# Substitutions in an antibody Fv designed against a Nif11 domain-containing protein

The target is a Nif11 domain-containing protein from Pseudomonadota: MSVESAKAYINRMRTDEAFRHTVNEGSEDEAASWALLKEHGYEFSMTEFRQAQDEIYAENGITPL

The starting Fv, numbered sequentially along each chain, is: VH: EVQLVQSGAEVKKPGESLKISCKGSGYTFTNYEIGWVRQMPGKGLEWMGIIYPGDSDTRYSPSFQGQVTISADKSITTAYLQWSSLKASDTAMYYCARDRLDLLAFIAPLWGQGTLVTVSS VL: DIVMTQTPLSSPVTLGQPASISCRSSQSVVIFERIQELSWLQQRPGQPPRLLIYEASNRVSGVPDRFSGSGAGTDFTLKISRVEAEDVGVYYCMQTRRGPATFGGGTKVEIK

Every structure and binding outcome described here is a computational prediction, not a measurement.

## Heavy Leu104Ile

Heavy Leu104, in CDR-H3, rests against target Met13 and hydrogen-bonds through its backbone to target Tyr57. With isoleucine in its place, predicted binding is unchanged, and the starting Fv remains the working design. Isoleucine keeps these contacts, which probably explains the tolerance, although light Arg34 loses a hydrogen bond to the backbone of target Thr15.

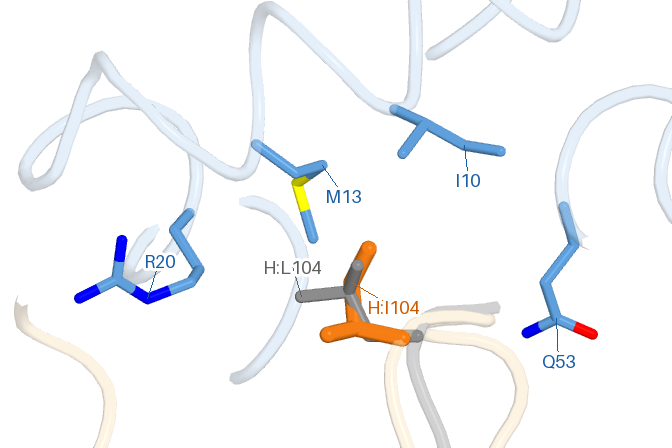
Heavy Leu104Ile, with the old side chain in gray, the new one in orange, and target Ile10, Met13, Arg20 and Gln53 in blue. Dashes in these pictures mark polar contacts in a single prediction; the text counts only contacts that most of the models share.

## Heavy Tyr52Glu

This design places glutamate at heavy Tyr52, a CDR-H2 residue lying against target Met46 and Arg50. Predicted binding stays about the same, so tyrosine is retained. Glutamate leaves Met46 but forms a salt bridge with Arg50, while heavy Asp57 and Arg59 lose their bridges to target Arg50 and Asp54, respectively. The new charge pair may simply offset those lost.

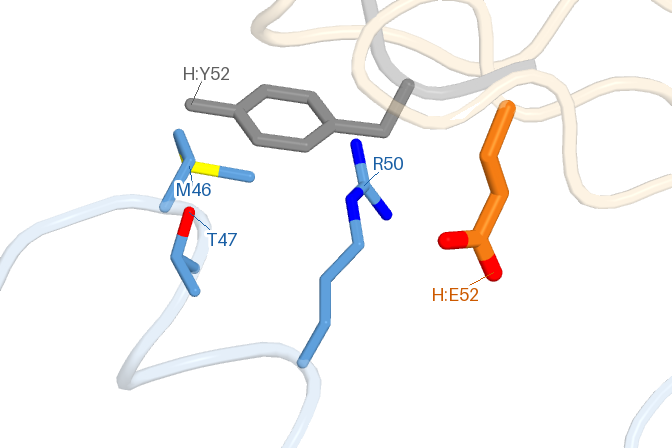
Heavy Tyr52Glu with target Met46, Thr47 and Arg50.

## Light Gly99Gln

Light Gly99, in CDR-L3, shares a backbone-to-backbone hydrogen bond with target Thr63. The glutamine design is predicted to bind about equally well and is not carried forward. The hydrogen bond disappears, and glutamine only grazes target Thr63, Pro64 and Leu65, suggesting that this bond to the target's tail contributes little.

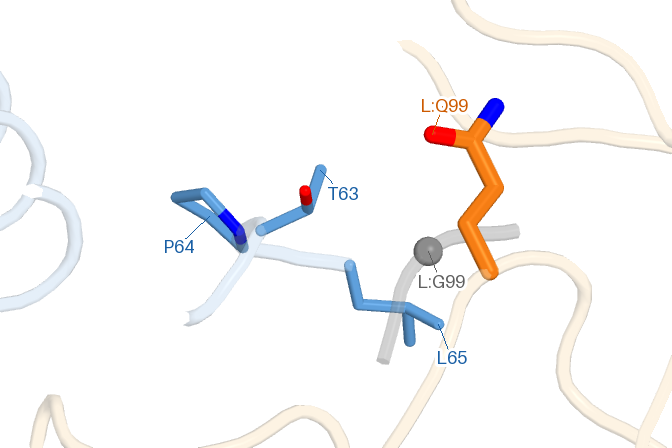
Light Gly99Gln with target Thr63, Pro64 and Leu65.

## Heavy Arg100Tyr

Tyrosine replaces heavy Arg100, a CDR-H3 residue in contact with target Ser27. Predicted binding is essentially unchanged, and arginine stays. The ring settles against target Asn24, which also gains a hydrogen bond with heavy Asp102. Losses elsewhere, including the salt bridge between heavy Arg59 and target Asp54, may cancel these gains.

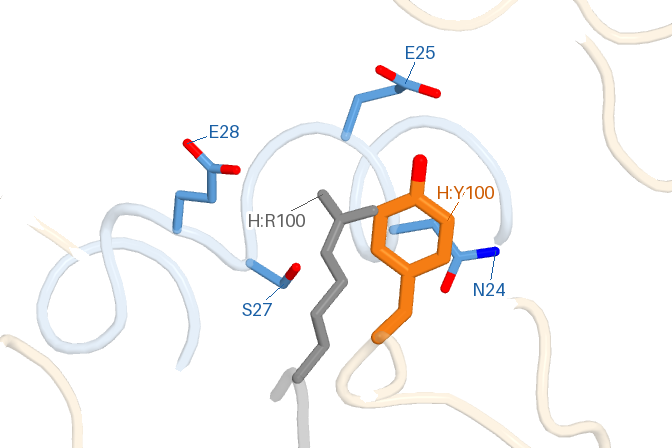
Heavy Arg100Tyr with target Asn24, Glu25, Ser27 and Glu28.

## Heavy Glu33Trp

Heavy Glu33, in CDR-H1, forms a salt bridge with target Arg50 and is here replaced by tryptophan. This design is predicted to bind more tightly and becomes the working design.

Tryptophan makes only glancing contact with Arg50. Nearby, heavy Asn31 moves from target Trp34 to Met46, and heavy Arg59 loses its bridge to target Asp54. These contacts do not readily explain the gain. One possibility is that a large neutral ring is easier to accommodate than a carboxylate, which must shed water on binding, especially as heavy Asp57 already offers Arg50 a counter-charge.

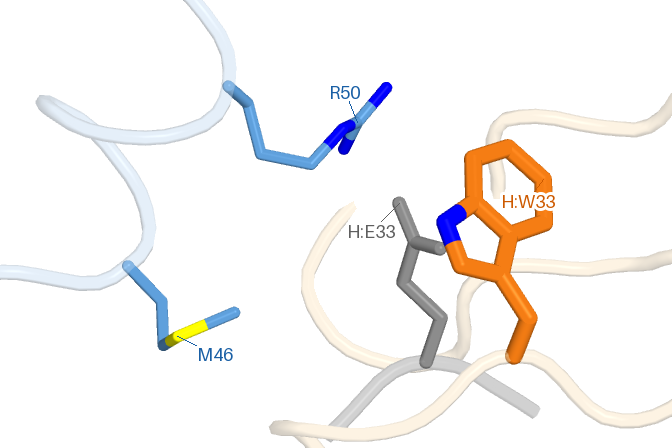
Heavy Glu33Trp with target Met46 and Arg50.

## Heavy Leu103Gly

Glycine replaces heavy Leu103 in CDR-H3. This leucine lies against target Tyr9, Phe44, Met46 and Phe49 in the starting complex, but has no consistent partner in the working design. Predicted binding is improved, and the substitution is carried forward.

Glycine itself only brushes target Phe49 and Gln53, but neighboring heavy Asp102 gains a hydrogen bond to target Tyr9 and close contact with Tyr9 and Phe49. Removing a poorly seated side chain and freeing the backbone probably lets the loop fit more closely against these aromatic residues.

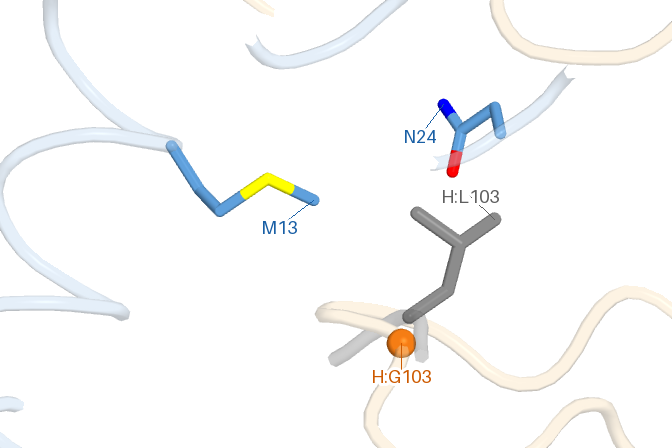
Heavy Leu103Gly with target Met13 and Asn24.

## Heavy Leu104His

Heavy Leu104, which still touches target Met13 and bonds through its backbone to target Tyr57, is changed to histidine. There is no appreciable change in predicted binding, so leucine is kept. Histidine trades Met13 for contact with target Gln53 and Tyr57 and preserves the backbone bond. Since isoleucine also preserves it, that bond may matter more than the exact side chain.

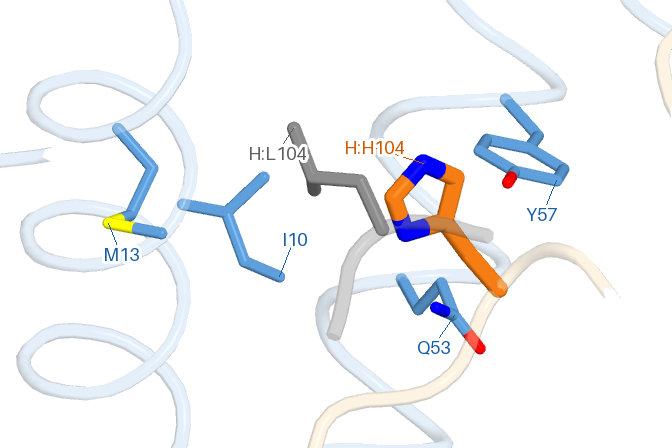
Heavy Leu104His with target Ile10, Met13, Gln53 and Tyr57.

## Light Ile35Gln

Light Ile35, in CDR-L1, leans on target Arg20. With glutamine here, the Fv is predicted to bind far more weakly, and the substitution is dropped. Glutamine scarcely reaches target Met13 and Arg20, and heavy Leu104 shifts from Met13 to target Ile10. A branched hydrocarbon probably fits the nonpolar stem of Arg20, and supports the nearby CDR-H3, better than a flexible polar amide does.

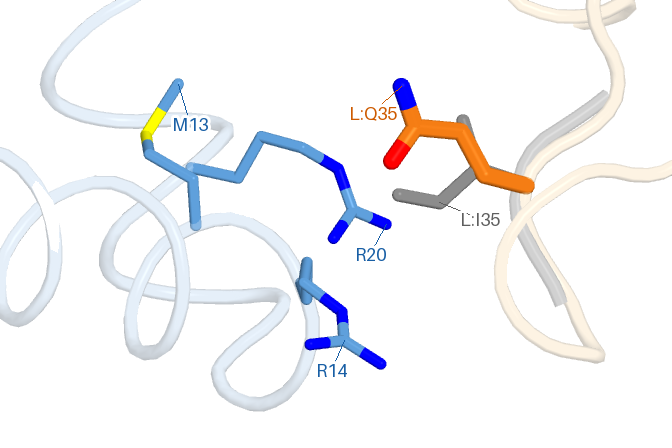
Light Ile35Gln with target Met13, Arg14 and Arg20.

## Heavy Thr28Asp

Aspartate replaces heavy Thr28, a CDR-H1 residue whose backbone and hydroxyl hydrogen-bond to target Glu30. Predicted binding is reduced, and threonine stays. The hydrogen bonds are lost, leaving only marginal contact with Glu30. The likely cause is that aspartate cannot stand in for a hydroxyl donor and brings a negative charge toward another carboxylate.

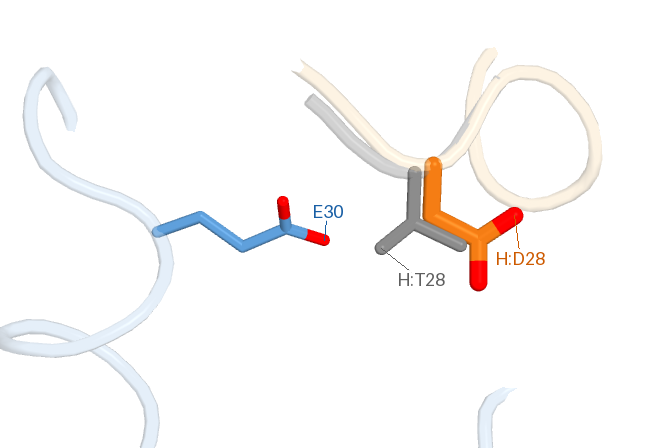
Heavy Thr28Asp with target Glu30.

## Heavy Thr28His

The same heavy Thr28, hydrogen-bonded to target Glu30, is changed to histidine. This design is predicted to bind more weakly and is set aside. Histidine keeps the backbone and side-chain bonds and also lies against Glu30, so the contacts do not account for the loss. The compact threonine may hold the required geometry at less cost.

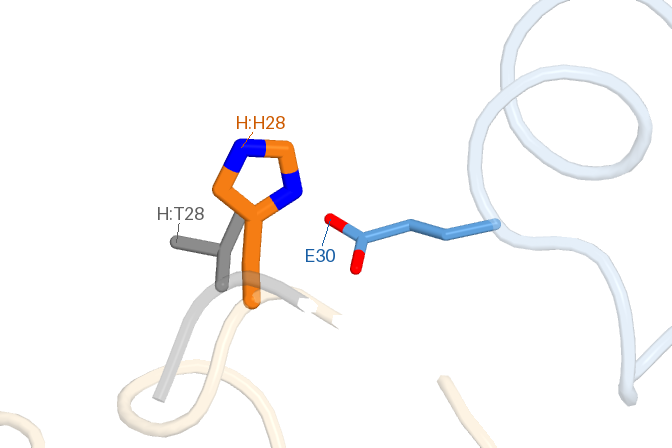
Heavy Thr28His with target Glu30.

## Heavy Asn31Arg

Heavy Asn31, in CDR-H1, hydrogen-bonds to target Glu30 and touches target Met46. When it becomes arginine, predicted binding is greatly reduced, so asparagine is retained. Arginine forms a salt bridge with Glu30 and contacts target Trp34 and Met46, but the Fv shifts on the target. Heavy Tyr32 loses its hold on Glu30, and heavy Asp57 approaches the like-charged target Asp54. The longer side chain appears to gain its salt bridge at the expense of the overall fit.

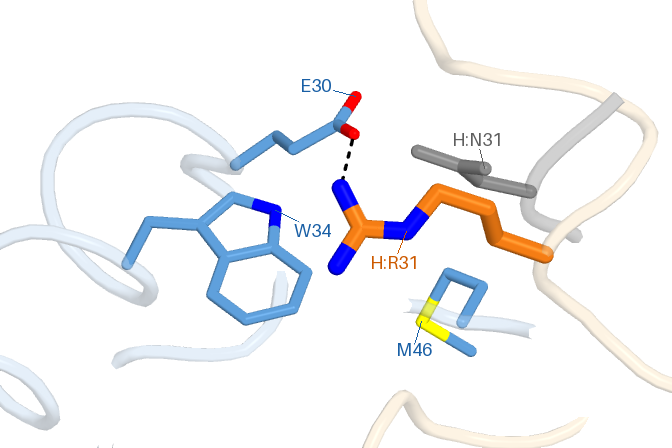
Heavy Asn31Arg with target Glu30, Trp34 and Met46.

## Heavy Tyr52Asp

Aspartate replaces heavy Tyr52, which in the working design rests against target Arg50. The Fv is predicted to bind much more weakly, and tyrosine stays. Aspartate forms a salt bridge with Arg50, but heavy Asp102 loses contacts with target Tyr9, and light Thr96 parts from target Leu65.

As with glutamate, an added charge pair brings no net benefit. Aspartate may fare worse because it is too short to replace the ring's packing, although the two acids are tested in different working designs and are not directly comparable.

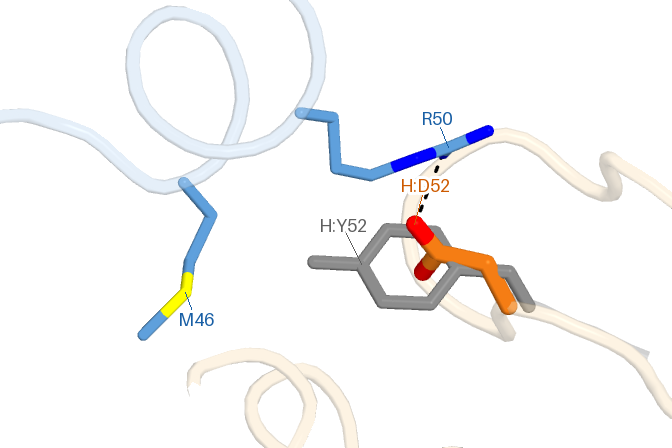
Heavy Tyr52Asp with target Met46 and Arg50.

## Heavy Trp33Tyr

Heavy Trp33, which only skims target Arg50, is changed to tyrosine. Predicted binding is reduced, and the working design keeps tryptophan. Tyrosine does gain a hydrogen bond to Arg50, so direct contacts do not explain the result. Glutamate and tyrosine each engage this arginine yet fall behind tryptophan, which suggests that bulk or shape counts for more here than a polar link.

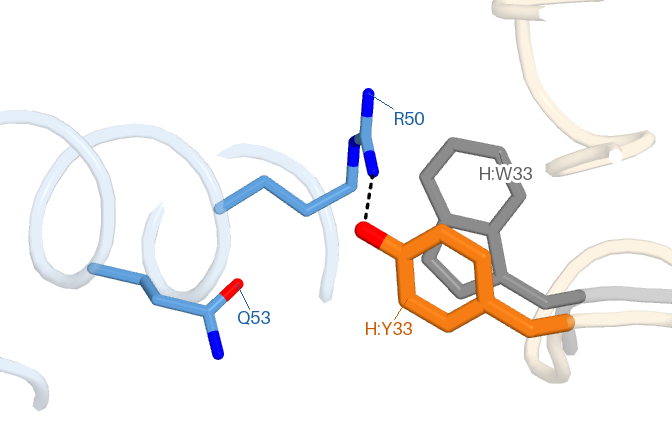
Heavy Trp33Tyr with target Arg50 and Gln53.

## Light Tyr54Leu

Leucine replaces light Tyr54, a framework residue just before CDR-L2 that contacts target Asn24. The resulting Fv is predicted to bind more tightly and becomes the working design. Leucine maintains the Asn24 contact, and adjacent light Glu55 now lies closely against target Arg20, although heavy Tyr32 loses a hydrogen bond to target Glu30. The smaller side chain may let the light chain sit more snugly on this helix.

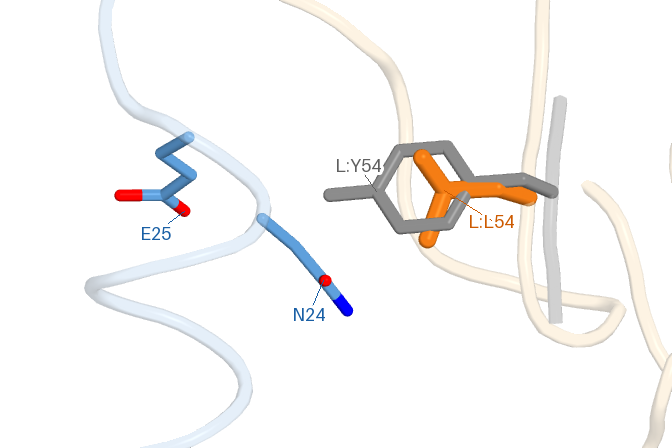
Light Tyr54Leu with target Asn24 and Glu25.

## Heavy Arg59Thr

Heavy Arg59, in CDR-H2, hydrogen-bonds to the backbone of target Leu65 while lying near the like-charged target Arg50. With threonine in its place, predicted binding is sharply reduced, and arginine is kept. Threonine finds no stable partner on the target, and heavy Arg98 and Pro109 lose their contacts with target Glu28. Arginine's reach to the target's C-terminal residue seems to outweigh any repulsion from Arg50.

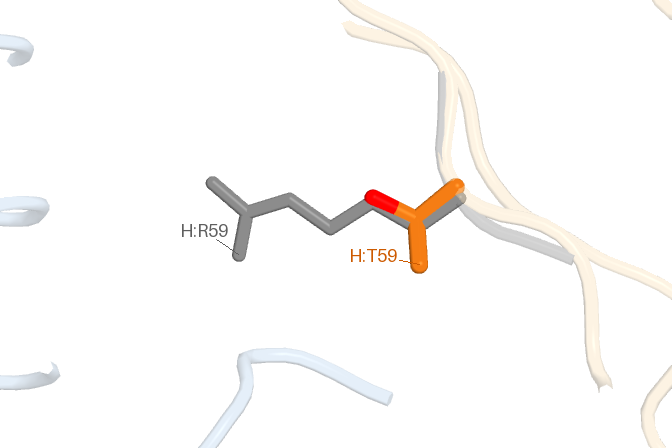
Heavy Arg59Thr, with the previous binder superimposed on the new pose and no target residue near enough to be drawn.

## Light Ile35Pro

Proline replaces light Ile35, which now sits against target Arg14 and Arg20. This design is predicted to bind far more weakly and is not adopted. Its placement on the target is too uncertain for new contacts to be assigned. Proline restricts the backbone and lacks an amide hydrogen, so it may distort CDR-L1 as well as removing the isoleucine's packing.

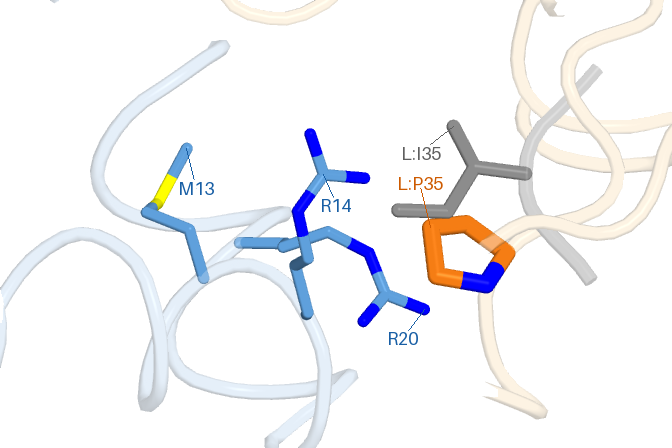
Light Ile35Pro with target Met13, Arg14 and Arg20.

## Heavy Arg100Gln

Heavy Arg100, which in the working design hydrogen-bonds to target Asn24, is changed to glutamine. Predicted binding is greatly reduced, so arginine remains. Glutamine makes no lasting contact with the target, and target Glu28 loses its salt bridge with heavy Arg98 and its contact with heavy Pro109. Tyrosine, tolerated here in the starting Fv, does reach Asn24, so the position may need a side chain large enough to touch the target more than it needs a positive charge.

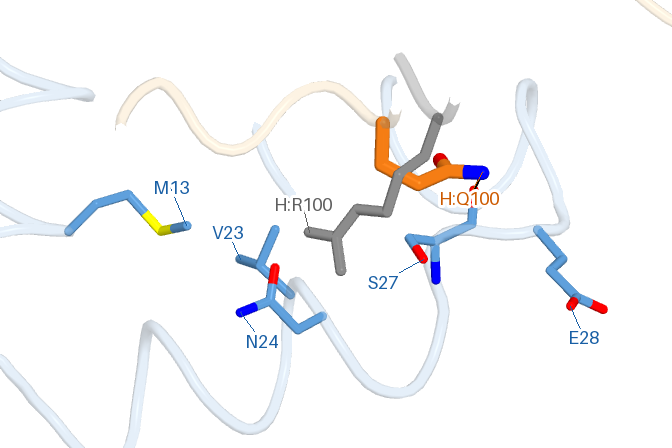
Heavy Arg100Gln with target Met13, Val23, Asn24, Ser27 and Glu28.

## The resulting design

The best design of the series combines heavy Glu33Trp/Leu103Gly with light Tyr54Leu. It is predicted to bind far more tightly than the starting Fv, and its interface is modelled with confidence.

Its sequence is: VH: EVQLVQSGAEVKKPGESLKISCKGSGYTFTNYWIGWVRQMPGKGLEWMGIIYPGDSDTRYSPSFQGQVTISADKSITTAYLQWSSLKASDTAMYYCARDRLDGLAFIAPLWGQGTLVTVSS VL: DIVMTQTPLSSPVTLGQPASISCRSSQSVVIFERIQELSWLQQRPGQPPRLLILEASNRVSGVPDRFSGSGAGTDFTLKISRVEAEDVGVYYCMQTRRGPATFGGGTKVEIK

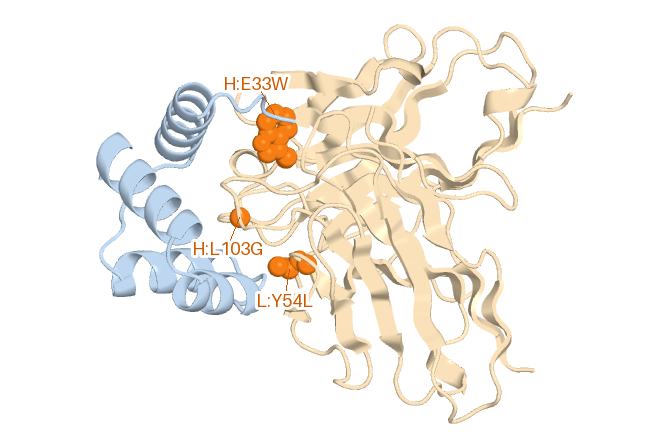
The whole final complex, with the target in pale blue, the binder in pale orange, and the side chains that differ from the start as orange spheres.

## What the predictions favor against this target

In the modelled interface, CDR-H3 combines nonpolar packing with backbone hydrogen bonds. Heavy Leu101 covers target Trp34 and Met46, heavy Asp102 engages target Tyr9 and Leu37, and heavy Leu104 meets target Ile10 and Met13 while its backbone bonds to target Gln53 and Tyr57. The predictions favor glycine over leucine at heavy 103 and tolerate isoleucine or histidine at heavy 104. Heavy 100 appears to need a large side chain that reaches the target, with heavy Arg98 and Pro109 holding target Glu28 nearby.

Around target Glu30, the preference is for small, neutral hydrogen-bond donors, namely heavy Thr28 and Asn31. Around target Arg50, it is for tryptophan at heavy 33 and for keeping tyrosine at heavy 52, with the salt bridges supplied by heavy Asp55 and Asp57. Heavy 59 favors the long arginine that reaches target Leu65.

On the light chain, the predictions favor hydrophobic side chains, with Ile35 against target Arg14 and Arg20 and Leu54 against target Asn24. Light Ile31 and Phe32 cover target Ile62 and its surroundings, and light Glu55 pairs with target Arg20, although these positions are not varied.

The substitutions to avoid are glutamine or proline at light 35, aspartate or histidine at heavy 28, arginine at heavy 31, aspartate at heavy 52, threonine at heavy 59 and glutamine at heavy 100. No substitution that forms its own new salt bridge improves predicted binding here, so the predictions appear to favor well-seated loops over additional charge pairs.